Designing a minibinder for an HxlR family transcriptional regulator

The target is an HxlR family transcriptional regulator from Desulfovibrionaceae.

Target sequence: MGEPGTICGRKRCLGKEYSCSMELSLAVIGGKWKPLILWHLRETPTLRFSALRRTMPAITQKMLTQQLRELESDGLLTRTVFAEVPPRVEYALTDLGRGIIPILEALCRFGKEFEARFGVEPADAPAAAAAAER

Starting binder: SEFEIDTSGLSEEEKRQLAEAIINEAKKALEEEIKAYDAESIQEIFAIYARNFDSPEINRLIYRARDEILEKLAQ

Backbone model:
Amino acid sequence: MGEPGTICGRKRCLGKEYSCSMELSLAVIGGKWKPLILWHLRETPTLRFSALRRTMPAITQKMLTQQLRELESDGLLTRTVFAEVPPRVEYALTDLGRGIIPILEALCRFGKEFEARFGVEPADAPAAAAAAER
Amino acid sequence: SEFEIDTSGLSEEEKRQLAEAIINEAKKALEEEIKAYDAESIQEIFAIYARNFDSPEINRLIYRARDEILEKLAQ
Repeated sequence: MGEPGTICGRKRCLGKEYSCSMELSLAVIGGKWKPLILWHLRETPTLRFSALRRTMPAITQKMLTQQLRELESDGLLTRTVFAEVPPRVEYALTDLGRGIIPILEALCRFGKEFEARFGVEPADAPAAAAAAER
Repeated sequence: SEFEIDTSGLSEEEKRQLAEAIINEAKKALEEEIKAYDAESIQEIFAIYARNFDSPEINRLIYRARDEILEKLAQ
């Protein structure tokens, strides 16, 4: 929510318009793919485009490109093109981007608590109801 | 950032063979990940390759390959 006393309750940062800082955070790192991209970059100094695709096989190449360009534009990662043979592109977290990792770790901890509460099954296992029919 | 190959001891035919190998490897990688690149980076890659040859014929070969890749990027 907007803060008390703010006219219209709207702010703008890096071309994004919002009422409260939570909205800004979601605009920068929200969605299906951006948190996962940042998560995969946490343990390595750099990752290639192809490696990111392999860790997220459901993402299309067009969508991954769009997500990476937005993260770069928002200052969370850098893209470096190496003009070697063969050429390659690498991505790395900026200091700002690395600052998000503790937030993602907290999200992971919540996910683990959710798993403990409701149970986990291997994705390729029969549904529990189907297995109980045996 | 300074990819460099010493071609000073190569014949023109050896230079051509090396340039074709470089082009084939570069096109393979670029086509596999074409959306990771932009026009400026593709132009820079091929300009860097061309700097390694003192041959207008080979530079034309390299720039022809560049133009083919730029066309694919635009698709």

Every structure and outcome here is a computer prediction, not a laboratory measurement.

1. What happens when the binder's Ser1 goes to Gly, Ile22 to Trp and Ala29 to Val, in a design with no settled position on the target? Together they are expected to help, and this mutant becomes the incumbent, the best design so far. Trp22 rests on target Val85 and Val29 on Pro86 and Pro87, while Gly1 finds no lasting partner. Covering that nonpolar loop may anchor the binder, though no mutation can be credited alone.

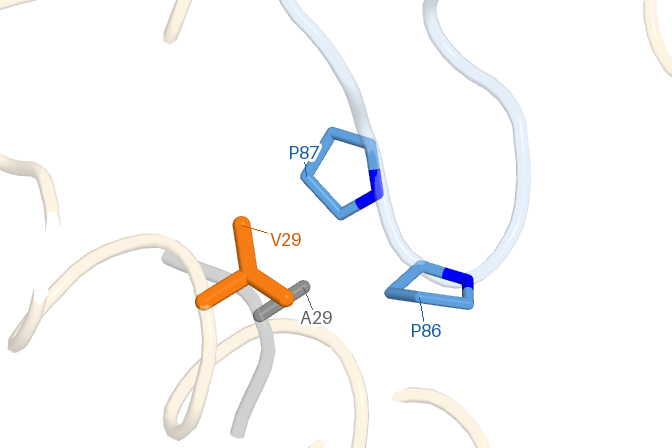
Ala29 to Val beside target Pro86 and Pro87, with the old side chain gray, the new one orange and target residues blue. Dashes in these pictures mark polar contacts in a single prediction; a bond that most other predictions lack is treated as absent in the text.

2. Can binder Asp38, which forms a salt bridge with target Arg79, change to Thr? The swap is expected to hurt. The mutant has no reliable placement, probably because neutral threonine cannot replace the charge pairing.

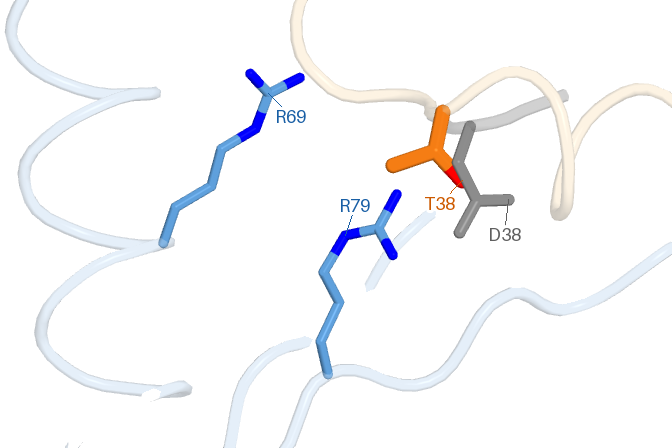
Asp38 to Thr, with target Arg69 and Arg79.

3. What about Glu32 to Gln with Tyr37 to Met? Glu32 pairs with target Arg53 and hydrogen-bonds through its backbone to Gln61; Tyr37 lies against target Val81, Pro87 and Val89. Compared with the incumbent, this is expected to hurt badly, and the docking becomes uncertain. The lost charge, the lost ring or both could be responsible.

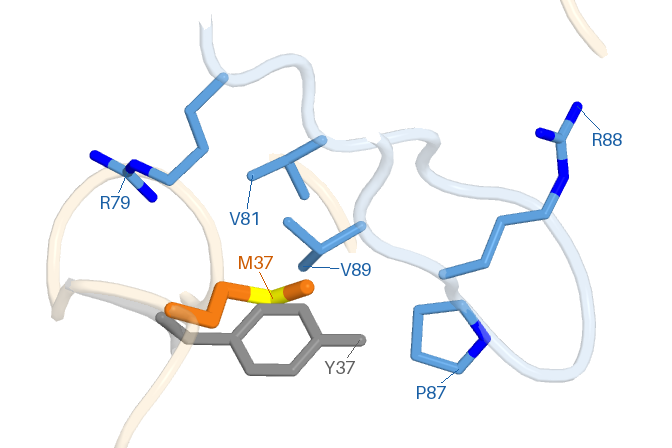
Tyr37 to Met, overlaid on the earlier pose, with target Arg79, Val81, Pro87, Arg88 and Val89.

4. How do Phe3 to Tyr, Val29 to Phe and Ser41 to Ala fare together? The old residues touch the target at Glu84 and Val85, at Pro86 and Pro87, and at Val81, respectively. The trio is expected to hurt greatly, leaving no trustworthy pose. Phe29 may crowd the prolines, but the other mutations cannot be cleared.

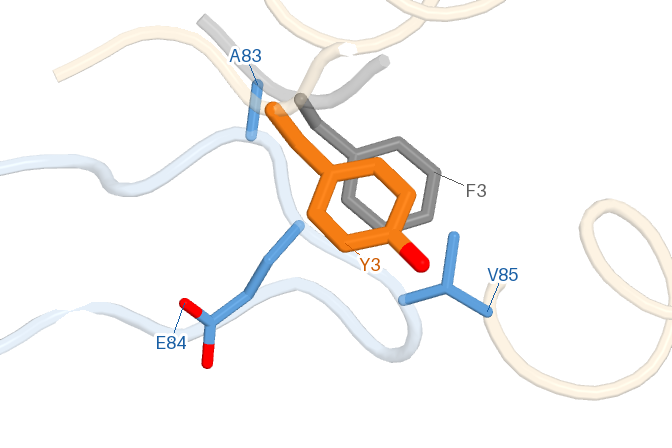
Phe3 to Tyr, with target Ala83, Glu84 and Val85.

5. What follows from Glu25 to Gln, Ala26 to Pro and Lys35 to Gln? The first two only graze the target's Val85 to Pro87 stretch, while Lys35 leans on target Thr65 and bonds through its backbone to Arg69. These are expected to hurt. No clear binding arrangement emerges, and a proline disrupting the binder's first helix is one plausible cause.

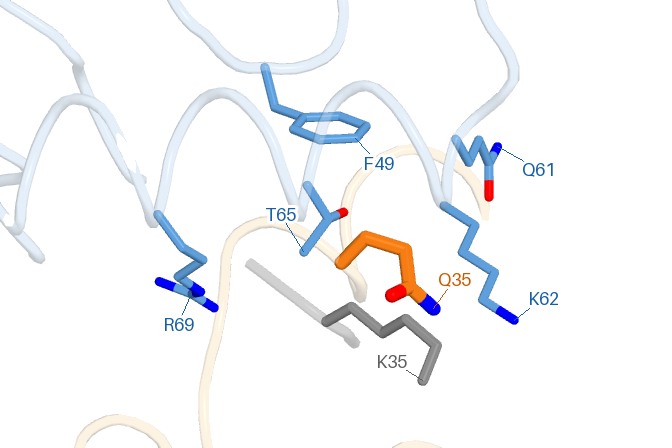
Lys35 to Gln, with target Phe49, Gln61, Lys62, Thr65 and Arg69.

6. What does Lys35 to Gly do alone, at that loop position against target Thr65 and Arg69? It is expected to help greatly, and the mutant takes over as incumbent. The Gly35 backbone hydrogen-bonds to Thr65, binder Glu33 gains a salt bridge with target Arg48, and Glu25 settles on target Val85. Binder Glu32 gives up Arg53 and Gln61, and Leu30 leaves Pro87. Glycine's flexibility probably lets the loop reseat, and it removes a positive charge from a basic neighborhood.

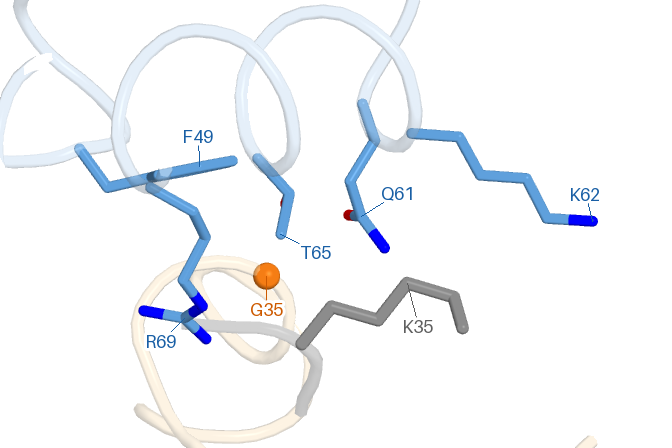
Lys35 to Gly, with target Phe49, Gln61, Lys62, Thr65 and Arg69.

7. How does the binder respond to Trp22 to Leu, where its first helix meets target Val85? This is expected to hurt a great deal. Leucine still reaches Val85, but binder Ile48 loses target Ala83. The large ring may brace the helices around the target loop, although the contacts explain little of so large an effect.

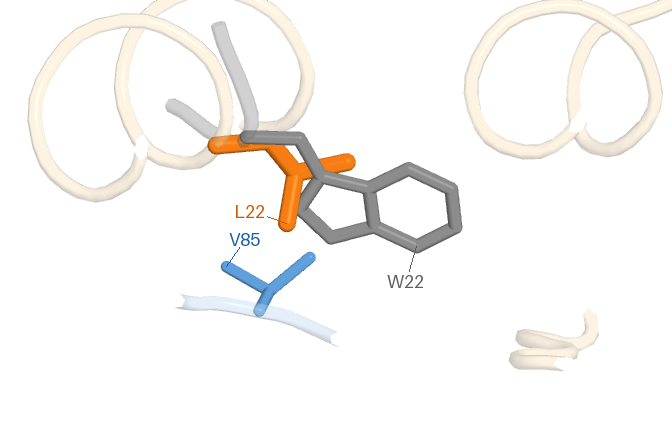
Trp22 to Leu, with target Val85.

8. What comes of Phe3 to Met, Glu33 to Met and Ile34 to Glu? Phe3 touches target Glu84 and Val85, and Ile34 brushes Gln61. Glu33 nestles against target Arg48, Phe49 and Ser50, with a salt bridge and hydrogen bonds. The combination is expected to hurt severely, and the binder's position becomes doubtful. Methionine cannot reproduce Glu33's polar network, making that mutation the likeliest, though unproven, cause.

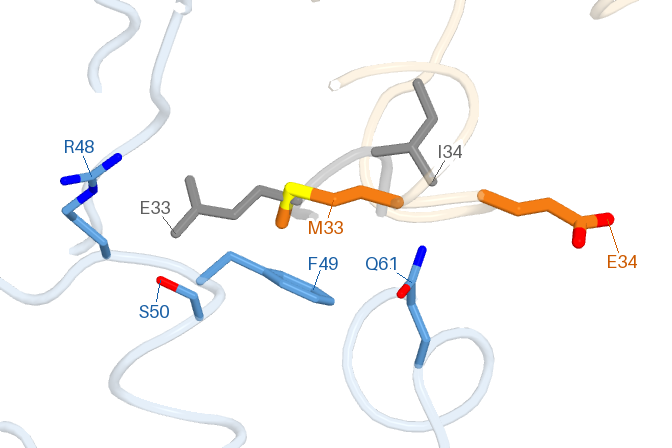
Glu33 to Met and Ile34 to Glu, with target Arg48, Phe49, Ser50 and Gln61.

9. What is the effect of Tyr37 to Trp, where tyrosine covers target Pro87 and Val89 and its backbone bonds to Arg69? Little change is expected, so the incumbent stays. Tryptophan spreads over Val81, Pro87, Arg88 and Val89, but the Arg69 bond goes, and binder Ile45 and Ile48 lose Val81 and Ala83, respectively. Gains and losses seem to cancel.

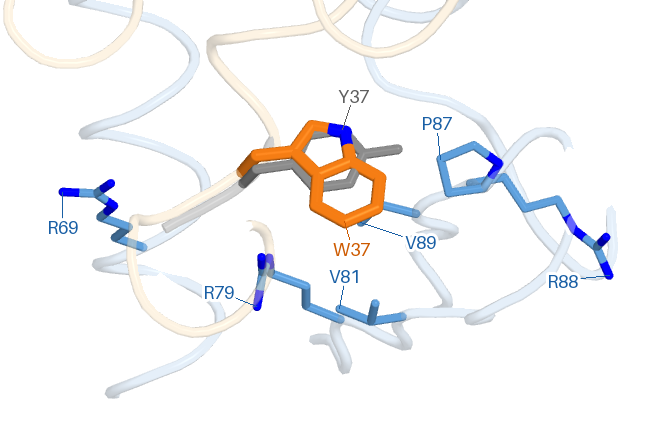
Tyr37 to Trp, with target Arg69, Arg79, Val81, Pro87, Arg88 and Val89.

10. Does Gly35 to Glu suit a position whose backbone bonds to target Thr65? It is expected to hurt sharply. Glutamate keeps that bond and touches target Gln61 and Lys62, while binder Leu30 and Tyr37 regain Pro87 and Val81. However, binder Glu33 loses Arg48 and its bond to the Ser50 backbone. Since lysine also trails glycine here, having a side chain probably matters more than its charge.

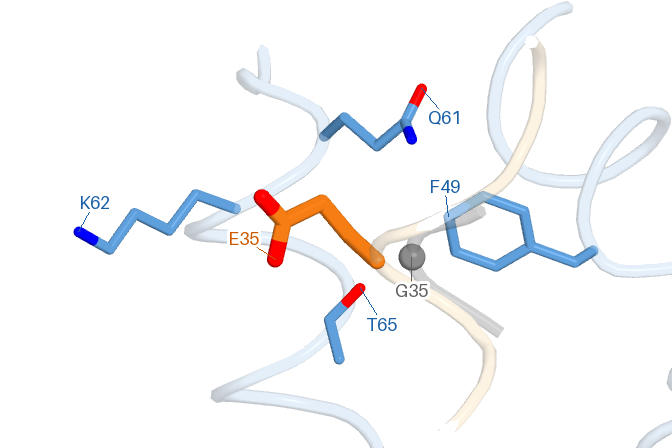
Gly35 to Glu, with target Phe49, Gln61, Lys62 and Thr65.

11. And Ile34 to Asn with Gly35 to Val, where Ile34 skims target Gln61 and Gly35 bonds to Thr65? The pair is expected to hurt considerably, with no dependable docking. Branched valine may restrict a loop that needs glycine's freedom, though Asn34 could contribute.

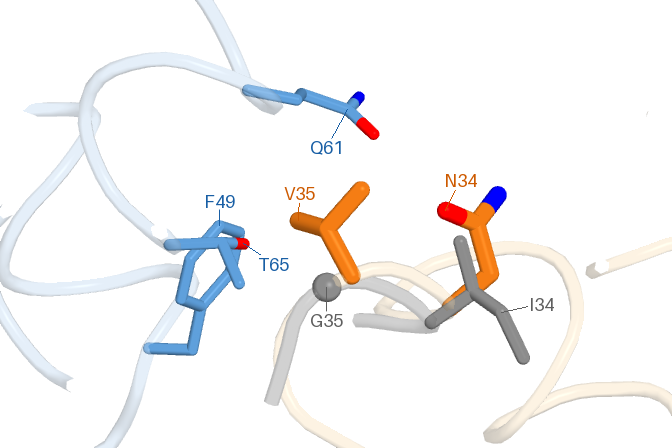
Gly35 to Val and Ile34 to Asn, with target Phe49, Gln61 and Thr65.

12. How about Phe3 to Leu with Val29 to Gly? Phe3 sits on target Glu84 and Val85, and Val29 on Pro86. This mutant is expected to help and becomes the incumbent. Both new residues make only glancing contact, and binder Ala26 leaves Pro87, but Glu33 adds a hydrogen bond to the target's Phe49 backbone. Less bulk may let the binder settle better; the two contributions cannot be separated.

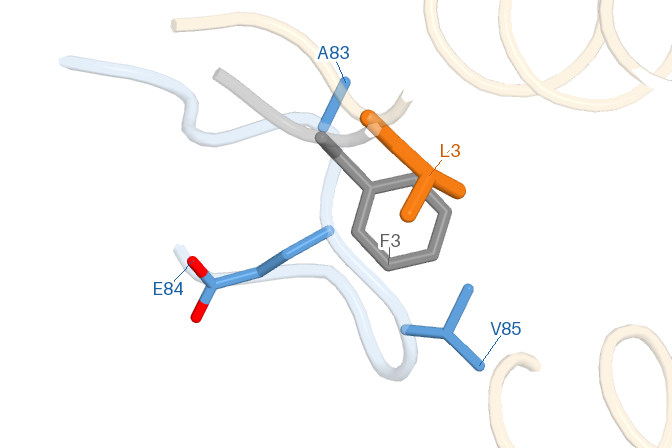
Phe3 to Leu, with target Ala83, Glu84 and Val85.

13. Does Ile45 to Val matter, where the binder's second helix meets target Val81, Ala83 and Pro87? It is expected to make little difference, and the incumbent stands. Valine keeps Ala83 and Pro87 but misses Val81, and binder Glu33 stops packing against Phe49. The shorter nonpolar side chain apparently covers enough.

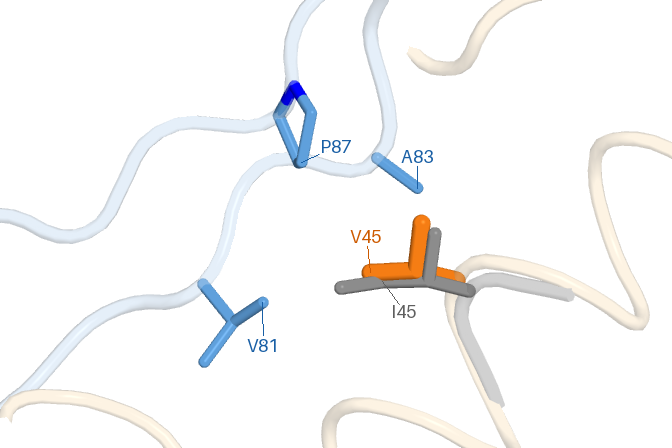
Ile45 to Val, with target Val81, Ala83 and Pro87.

14. What do Ala26 to Val, Asp38 to Glu and Tyr49 to Trp bring? Ala26 grazes target Pro86 and Pro87, Asp38 pairs with Arg79, and Tyr49 lies on Glu84 and Val85, bonding to the Glu84 backbone. They are expected to hurt heavily. Val26 remains peripheral, Glu38 only brushes Arg69 and Arg79, and Trp49 has no consistent partner. Binder Leu3 and Leu30 gain contacts, while Glu25, Glu33 and Tyr37 lose some. The lost salt bridge and tyrosine bond are both suspects.

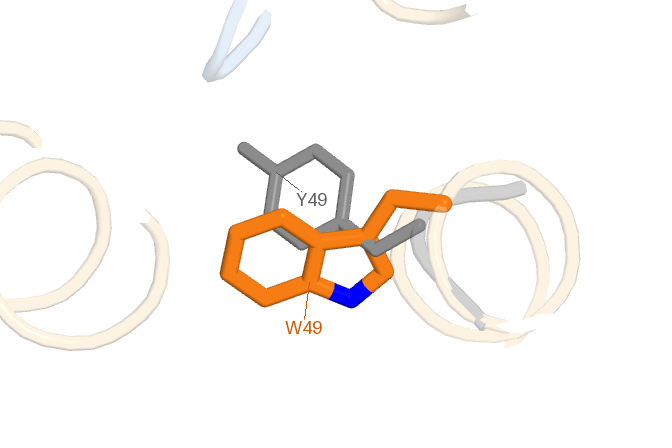
Tyr49 to Trp, with the old binder overlaid on the new pose and no target residue near enough to draw.

15. What does Tyr37 to Phe change? Tyrosine now rests on target Pro87 and Val89, with hydrogen bonds to Arg69 and the backbone of Pro87 and Arg88. The mutation is expected to be roughly neutral, leaving the incumbent in place. Phenylalanine loses those bonds but covers Pro87, Arg88 and Val89, while binder Glu33 loses its packing on Phe49. The ring seems to matter more than the hydroxyl.

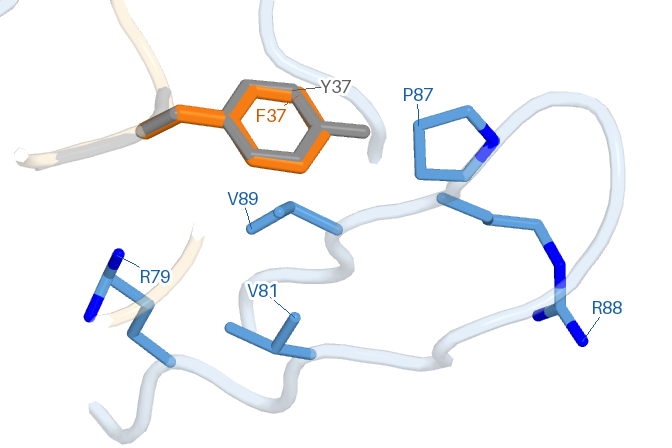
Tyr37 to Phe, with target Arg79, Val81, Pro87, Arg88 and Val89.

16. What if Tyr37 to Phe joins Glu25 to Arg and Leu30 to Tyr, at helix positions touching target Val85 and Pro87, respectively? Here the mutations are expected to hurt substantially. Arg25 and Tyr30 keep those partners and Phe37 covers Pro87 and Val89, but binder Glu33 and Tyr49 lose packing on Phe49 and Glu84, respectively. Since Phe37 alone is tolerated, the helix mutations or their combination with it are probably responsible.

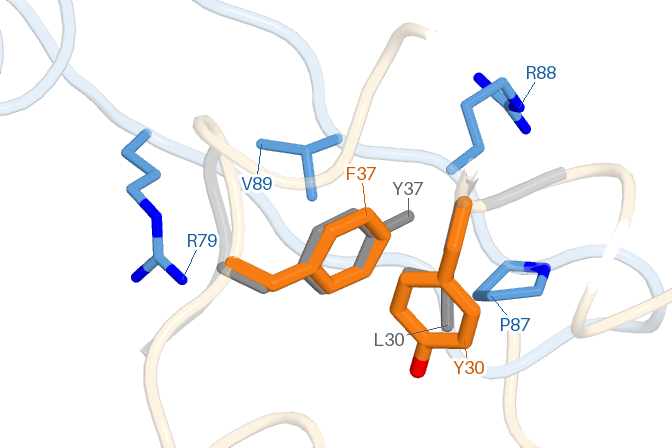
Tyr37 to Phe and Leu30 to Tyr, with target Arg79, Pro87, Arg88 and Val89.

The best design is mutant 12, which carries Gly1, Leu3, Trp22, Gly29 and Gly35. It has a confidently modelled interface and is predicted to bind far better than the start.

Final binder: GELEIDTSGLSEEEKRQLAEAWINEAKKGLEEEIGAYDAESIQEIFAIYARNFDSPEINRLIYRARDEILEKLAQ

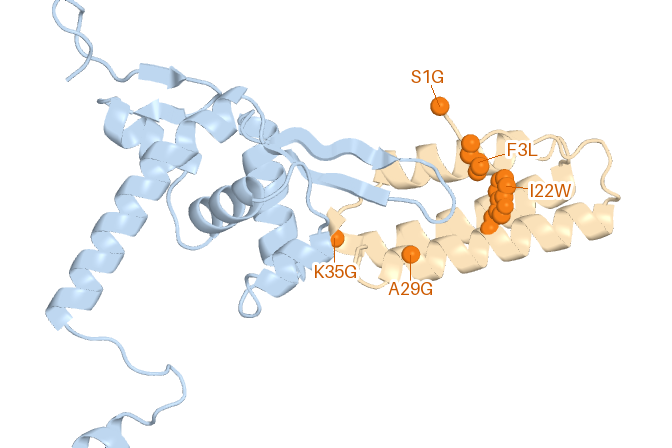
The final complex, with the target pale blue, the binder pale orange and side chains that differ from the start as orange spheres.

What does this target want from a binder? The predictions favor a flexible, acidic loop with glycine at 35, Glu33 engaging target Arg48, Phe49 and Ser50, and Asp38 paired with Arg79. Within that loop, Ala36 fits against target Phe49, Val89 and Tyr91, and position 37 suits an aromatic ring, whether Tyr, Phe or Trp, over Pro87 and Val89.

They also favor largely nonpolar cover for the target's Val81 to Pro87 stretch, from binder Trp22, Leu30, Ile or Val at 45, Ile48 and Tyr49. Ser41 adds a hydrogen bond to target Arg79. The clearest things to avoid are a side chain at 35, leucine at 22 and threonine at 38. Evidence from combined mutations also cautions against replacing Glu33 or Tyr49, lengthening Asp38, or putting proline or extra bulk at positions 25 to 30.